# Fitting an antibody to a putative pterin-4-alpha-carbinolamine dehydratase

Let's begin with the surface our antibody covers: a patch of strands and loops, bordered by helices, on a bacterial putative pterin-4-alpha-carbinolamine dehydratase. It offers exposed backbone, charges of both signs and some hydrophobic side chains.

Here is the target: MNPLDVHTIQQSLENLEGWSYEDDQLRKQYQFGDFSEALAFIVRVGLEAEKESHHPELKNVYNRVEIRLNTHDVGDKVTEKDLRLAGKIDKILR

And here is the starting antibody Fv: VH: EVQLQQSGTVLARPGTSVKMSCKASGYRFTIYLIHWVKQRPGQGLEWIGSIYPRRGKANYKQKFKGKAKLTAVTSASTAYMEVNSLTNEDSAVYYCTRQNSLGGLHYWGQGTLVTVSA VL: DIQMTQTTSSLSASLGDRVTIGCRASQDVDKYLNWYQQKPDGAVRLLIYYASKLASGVPSRFSGSGSGTHFSLTISNLEQEDIGTYFCHQSYGIIQTFGSGTKLEIK

Predicted structure:
Amino acid sequence: MNPLDVHTIQQSLENLEGWSYEDDQLRKQYQFGDFSEALAFIVRVGLEAEKESHHPELKNVYNRVEIRLNTHDVGDKVTEKDLRLAGKIDKILR
Amino acid sequence: EVQLQQSGTVLARPGTSVKMSCKASGYRFTIYLIHWVKQRPGQGLEWIGSIYPRRGKANYKQKFKGKAKLTAVTSASTAYMEVNSLTNEDSAVYYCTRQNSLGGLHYWGQGTLVTVSA
Amino acid sequence: DIQMTQTTSSLSASLGDRVTIGCRASQDVDKYLNWYQQKPDGAVRLLIYYASKLASGVPSRFSGSGSGTHFSLTISNLEQEDIGTYFCHQSYGIIQTFGSGTKLEIK
């Protein structure tokens, strides 16, 4: 499993809604109607991450959530696992 | 491309209600906050409230609680605002606008002019 | 509610000038501060979001800075089309607020 180059990441981001590539991470922010909706989303993200055996960095303040993805095993760089999980996360809110 | 199309001008009498619409297209309607903004003639922008269409959860500035009601019909990709018990102070242009994830209101409807007169 | 203060209500400047418009929040809003332009015909557009990010299609002569409670919008090389009213807006809280606006005129 190897880190993806920036060009490949940027092309893949064209197929993902609202994800950016920053500081060797895929990132997406969310604002929900309230804390309860944000927390429910975080729980569903966690369940999906467990299925994929690949876990995000999660931050939550009030109705805001930020998700950051990279792969620790390759020196905290973005891999195909990160892109796959990002796609699965997008489907949670469908 | 993202578009917000608002309903047309309303001429209303005091004491009645008006319900205006904001039809969204070009994006996944259910997962972005829709905000409503009031502007009286010659005045600044005043935030009314927001709605999260997926769950219908709305939040209001205190002065608009009980005065404005925000709803959304996800199957029609349309947000609504109803303003009740109309007075002259409700004569304004009302905008709907969509918030992106970092908080900016990136897309604005063209506005709905409401005029309240006897 | 978080109060947004724009102390300058109107401002007059010449073509080519550098103009700076200030905005203060009554409490810390992090970088959740946005700037809008309203043209004389009433059209509103986003210029800057998240304190300093340039919105799509906005000329690079517009820039934003600040965090926490003090923010500014800078317009370099002022052009005739920049006539309008400029509003700051905090999107930190669930309840959001706008500043009262700064009207910009070109002399």

Every structure and effect on binding here is a model's presumably reasonable guess, and nothing is measured. I number each chain sequentially and call antibody residues heavy or light; the others belong to the target. We compare each mutant with the parent, the best design so far.

## Heavy Y52K

Seemingly, heavy Y52K has far lower predicted affinity than the parent. The tyrosine, in CDR-H2, rests against the target's F32, G33 and E37. Lysine could in principle pair with E37, but the mutant has no reliable pose, so I can only infer that a flexible, charged chain replaces the ring poorly.

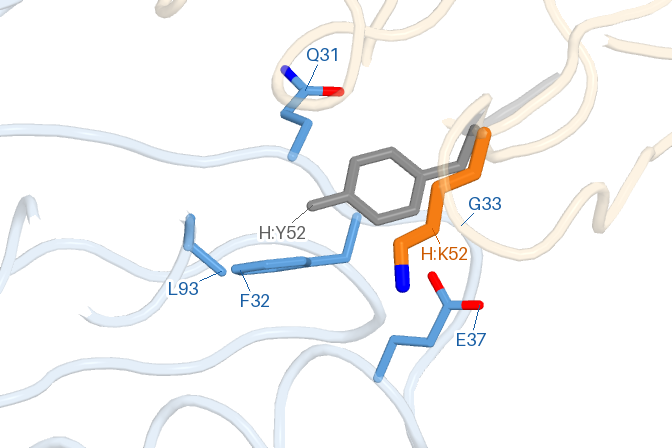
Heavy Y52K is laid onto the parent's pose, with the old side chain gray, the new one orange, and target F32, G33 and E37 blue. In every panel, a dashed line is a polar contact in that particular model; the text goes by what most predictions agree on, which may be fewer bonds.

## Heavy Y52F

The predicted outcome for heavy Y52F, against the parent, is a loss. We keep the ring that lies on F32 and G33 and remove only its hydroxyl, yet the pose becomes uncertain. Perhaps that polar tip matters too.

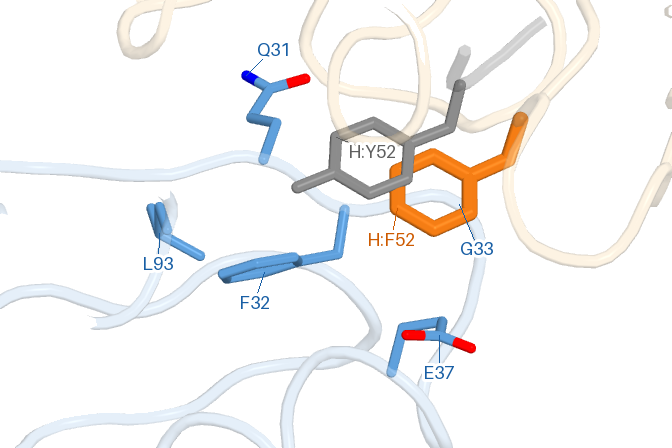
Heavy Y52F appears beside target F32, G33 and E37.

## Heavy R55K + heavy G103M

Set heavy R55K + heavy G103M against the parent, and its modelled binding is inferior. The arginine leans on E37, while the CDR-H3 glycine grazes Q31. Lysine keeps the charge with less reach, and methionine adds bulk, but without a dependable pose we cannot blame either.

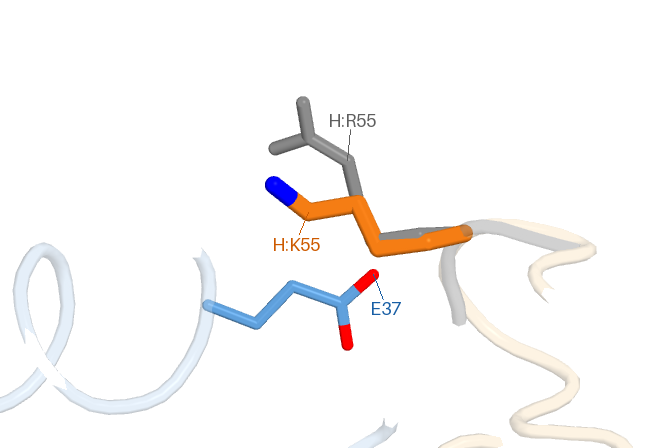
Heavy R55K is overlaid on the parent's pose near target E37.

## Heavy Y52D + heavy Q99E

Heavy Y52D + heavy Q99E is predicted to make a looser binder than the parent. It removes the ring and alters the glutamine that hydrogen-bonds to Q31. An acid near E37 may be repelled, though the placement is unsure and the changes come together.

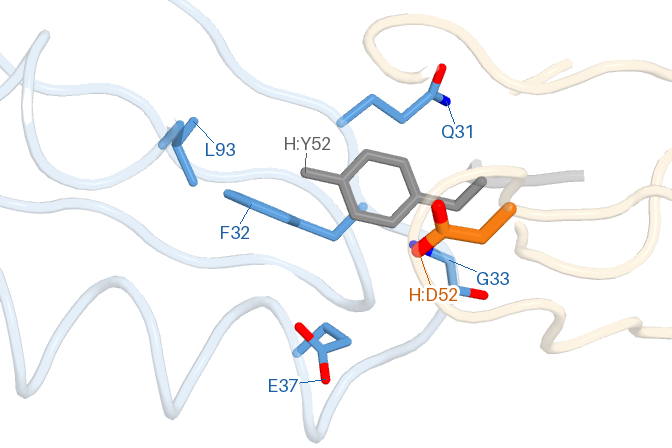
Heavy Y52D is shown with target Q31, F32 and E37.

## Heavy Y52H

Relative to the parent, heavy Y52H greatly weakens the computed association. Histidine is aromatic, but smaller and more polar, and no trustworthy pose emerges. Apparently, having a ring against F32 and G33 is not enough.

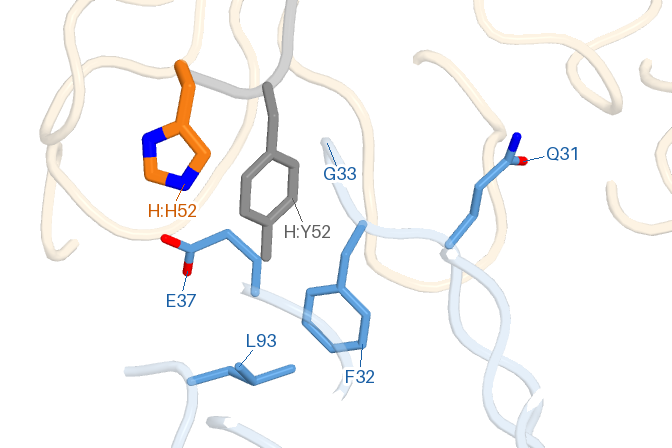
Heavy Y52H sits by target F32, G33 and E37.

## Heavy Y52V

The predicted affinity of heavy Y52V seems lower than the parent's. Valine is probably too short to span F32, G33 and E37 as tyrosine does. With the pose unresolved, contacts cannot explain why it costs less than histidine.

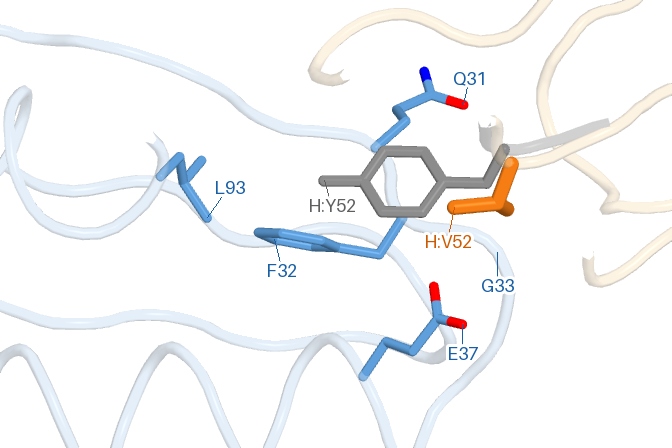
Heavy Y52V is placed on the parent's pose beside target F32, G33 and E37.

## Heavy S101N

For heavy S101N, the computed result against the parent is a gain. The serine, in CDR-H3, touches Q29 and hydrogen-bonds to its backbone, while its own backbone bonds to Q31. Asparagine instead bonds to the backbone of G18, which its longer amide plausibly reaches more easily. Heavy Q99 also settles against Q31, although heavy R28 nears the like-charged R94. This mutant becomes the parent.

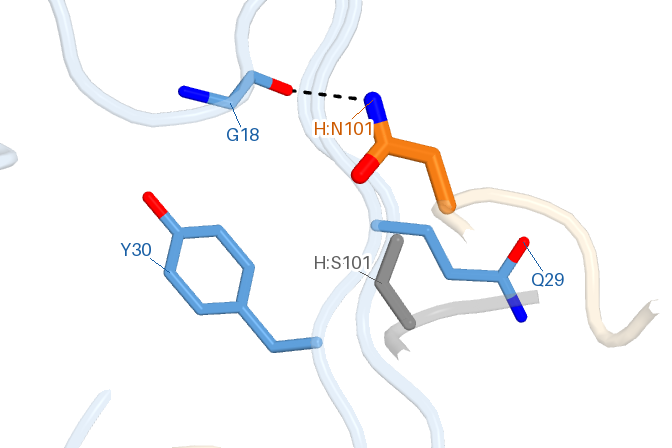
Heavy S101N is drawn with target G18, Q29 and Y30.

## Heavy Y32N

Beside the new parent, heavy Y32N shows inferior predicted binding. This CDR-H1 tyrosine only brushes E17, and asparagine makes no lasting contact. Elsewhere, heavy R28 loses its salt bridge to E17, and heavy K57 and heavy N59 let go of G33. The ring may therefore help position the loops.

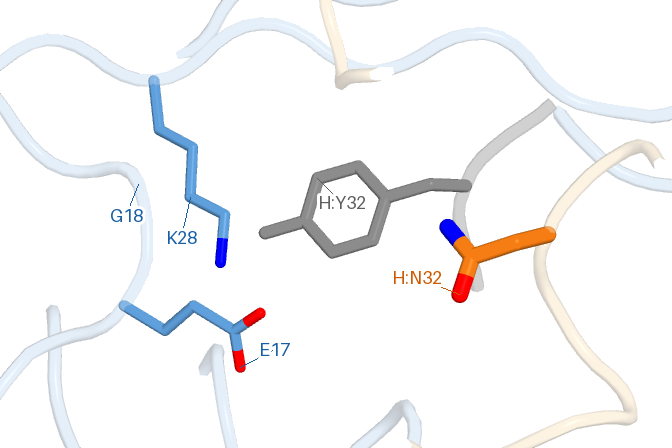
Heavy Y32N appears with target E17, G18 and K28.

## Heavy K57F + light Y32W

We expect heavy K57F + light Y32W to bind far more loosely than the parent. The lysine lies against G33 and D34, and the CDR-L1 tyrosine against R64. Losing a positive charge near D34 could hurt, as could crowding R64, but the model cannot place this mutant reliably.

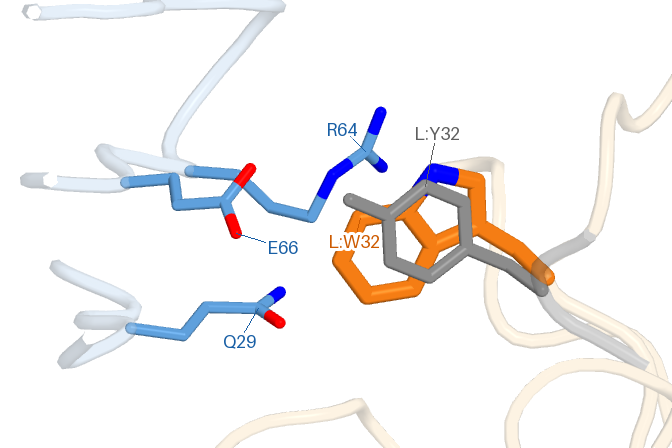
Light Y32W is superimposed on the parent's pose near target Q29, R64 and E66.

## Heavy I31Y + light Y92K

Heavy I31Y + light Y92K sharply weakens the modelled association relative to the parent. The isoleucine touches L93; the light tyrosine rests on Y62 and R64, and its backbone bonds to R64. Extra bulk at L93 or a positive charge beside R64 might be responsible, but the pose is too uncertain to say.

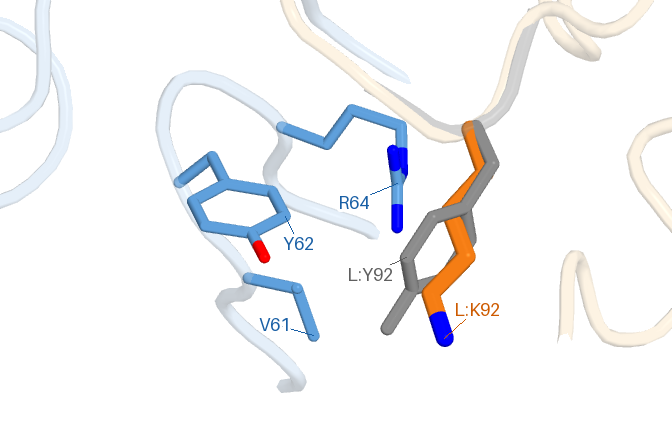
Light Y92K is laid onto the parent's pose by target V61, Y62 and R64.

## Heavy Q99H

Seemingly, heavy Q99H has far higher predicted affinity than the parent. Like glutamine, histidine both presses against Q31 and hydrogen-bonds to it, and now the backbone of heavy N100 bonds there too. My inference is that the stiffer ring organizes CDR-H3 around Q31. We carry this change forward.

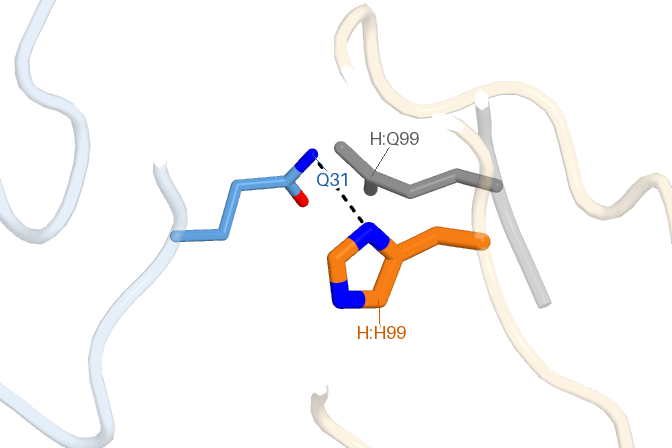
Heavy Q99H is shown beside target Q31.

## Light K53D + light S91E

The predicted outcome for light K53D + light S91E is a gain over the parent. In CDR-L2, aspartate gives up the lysine's salt bridge to E22. In CDR-L3, where serine hardly reaches R64, glutamate forms a salt bridge and a backbone hydrogen bond with it, and also bonds to Q31.

CDR-H3 adjusts: heavy H99 and heavy N100 lose their hydrogen bonds to Q31, heavy L102 trades Q29 for S20, and heavy N101 nestles against G18 and pairs backbones with Q29. The glutamate's chemistry looks well suited, but neither change is tested alone. We keep both.

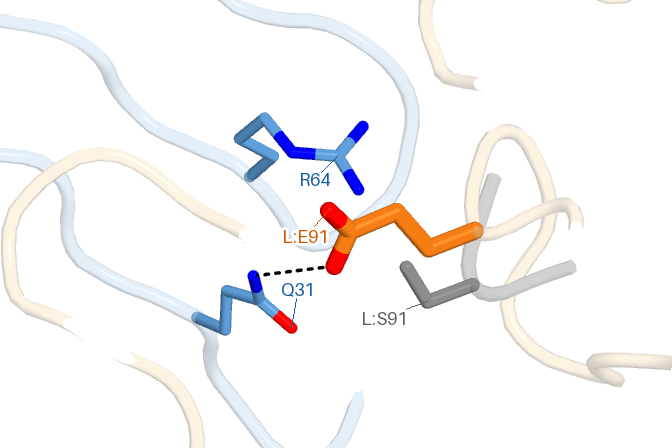
Light S91E appears with target Q31 and R64.

## Heavy I31T

Set against the parent, heavy I31T is about indistinguishable in modelled binding. Threonine, branched like isoleucine, still touches L93, which may suffice even though heavy R28 loses its bond to the D90 backbone. The parent stays.

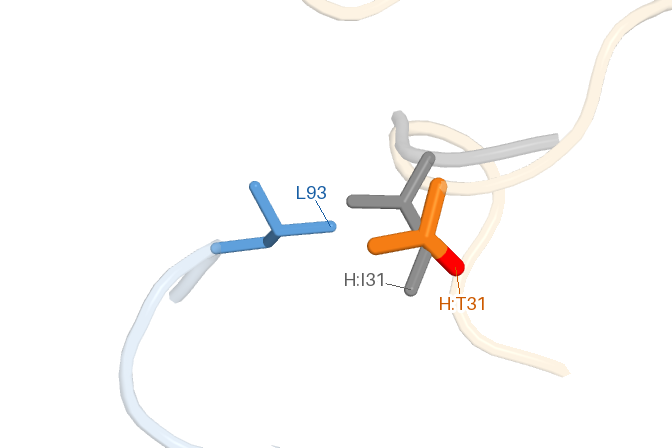
Heavy I31T sits next to target L93.

## Light I94H

Light I94H likely makes a looser binder than the parent, according to the prediction. Isoleucine contacts N63, whereas histidine turns to Y62. Light Y92 loses Y62, and light E91 loses its salt bridge to R64, suggesting that the new ring disturbs its neighbours.

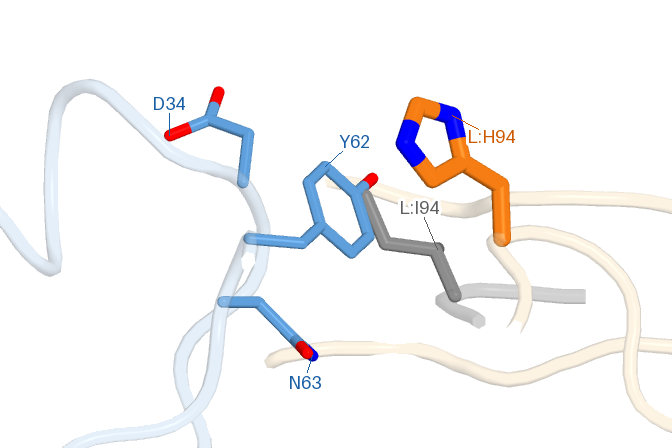
Light I94H is drawn with target D34, Y62 and N63.

## Heavy Y52R

Relative to the parent, heavy Y52R greatly weakens the predicted association. Arginine still touches F32 and even forms a salt bridge with E37, but it leaves G33. Heavy R28 also loses its bond to D90, and heavy R54 its packing on L93. Charge pairing apparently cannot replace the tyrosine's fit.

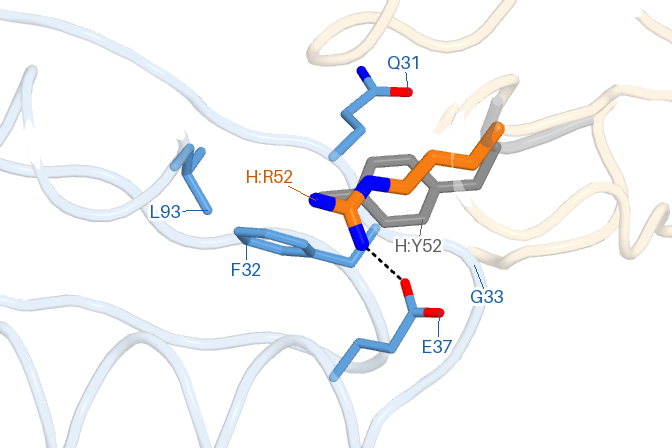
Heavy Y52R appears among target F32, G33, E37 and L93.

## Heavy R28S + heavy L102S

The computed affinity of heavy R28S + heavy L102S seems far below the parent's. The arginine bridges to E17 and bonds to the D90 backbone; its replacement holds nothing steadily. The leucine covers S20, E22 and R27, whereas serine offers a backbone bond to Q29.

Heavy N101 loses its bond to G18, and light Y32 its bonds to K59 and E66. Gains between light Y92 and R64, and between light I94 and Y62, do not compensate. Either serine may simply be too short.

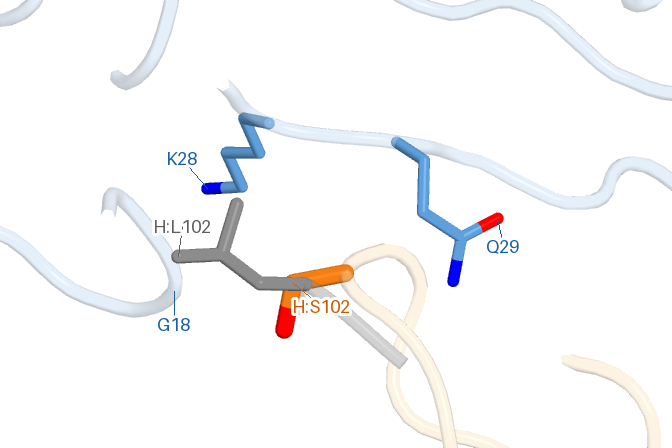
Heavy L102S is shown near target G18, K28 and Q29, with the parent laid onto the mutant's pose.

## Heavy S101N + heavy Q99H + light K53D + light S91E

These changes give our best design, with a confidently modelled interface and far better predicted binding than the start: VH: EVQLQQSGTVLARPGTSVKMSCKASGYRFTIYLIHWVKQRPGQGLEWIGSIYPRRGKANYKQKFKGKAKLTAVTSASTAYMEVNSLTNEDSAVYYCTRHNNLGGLHYWGQGTLVTVSA VL: DIQMTQTTSSLSASLGDRVTIGCRASQDVDKYLNWYQQKPDGAVRLLIYYASDLASGVPSRFSGSGSGTHFSLTISNLEQEDIGTYFCHQEYGIIQTFGSGTKLEIK

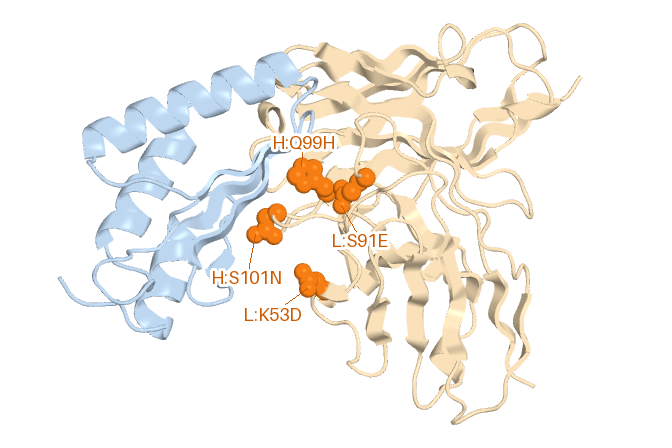
The whole complex shows the target in pale blue, the antibody in pale orange and the changed side chains as orange spheres.

So what does this target want? The predictions favor tyrosine at heavy 52 against F32, G33 and E37, histidine at heavy 99 against Q31, and asparagine at heavy 101 reaching G18. They also favor keeping heavy Y32 and light I94, probably to support neighbouring contacts, while heavy 31 accepts isoleucine or threonine.

More tentatively, because the evidence comes from paired changes, they favor glutamate at light 91 facing R64, arginine at heavy 28 facing E17, leucine at heavy 102 across the strands, and tyrosines at light 32 and light 92. They argue against trimming those long side chains together, and against replacing heavy Y52, especially with lysine, arginine or histidine, however inviting the nearby E37 looks.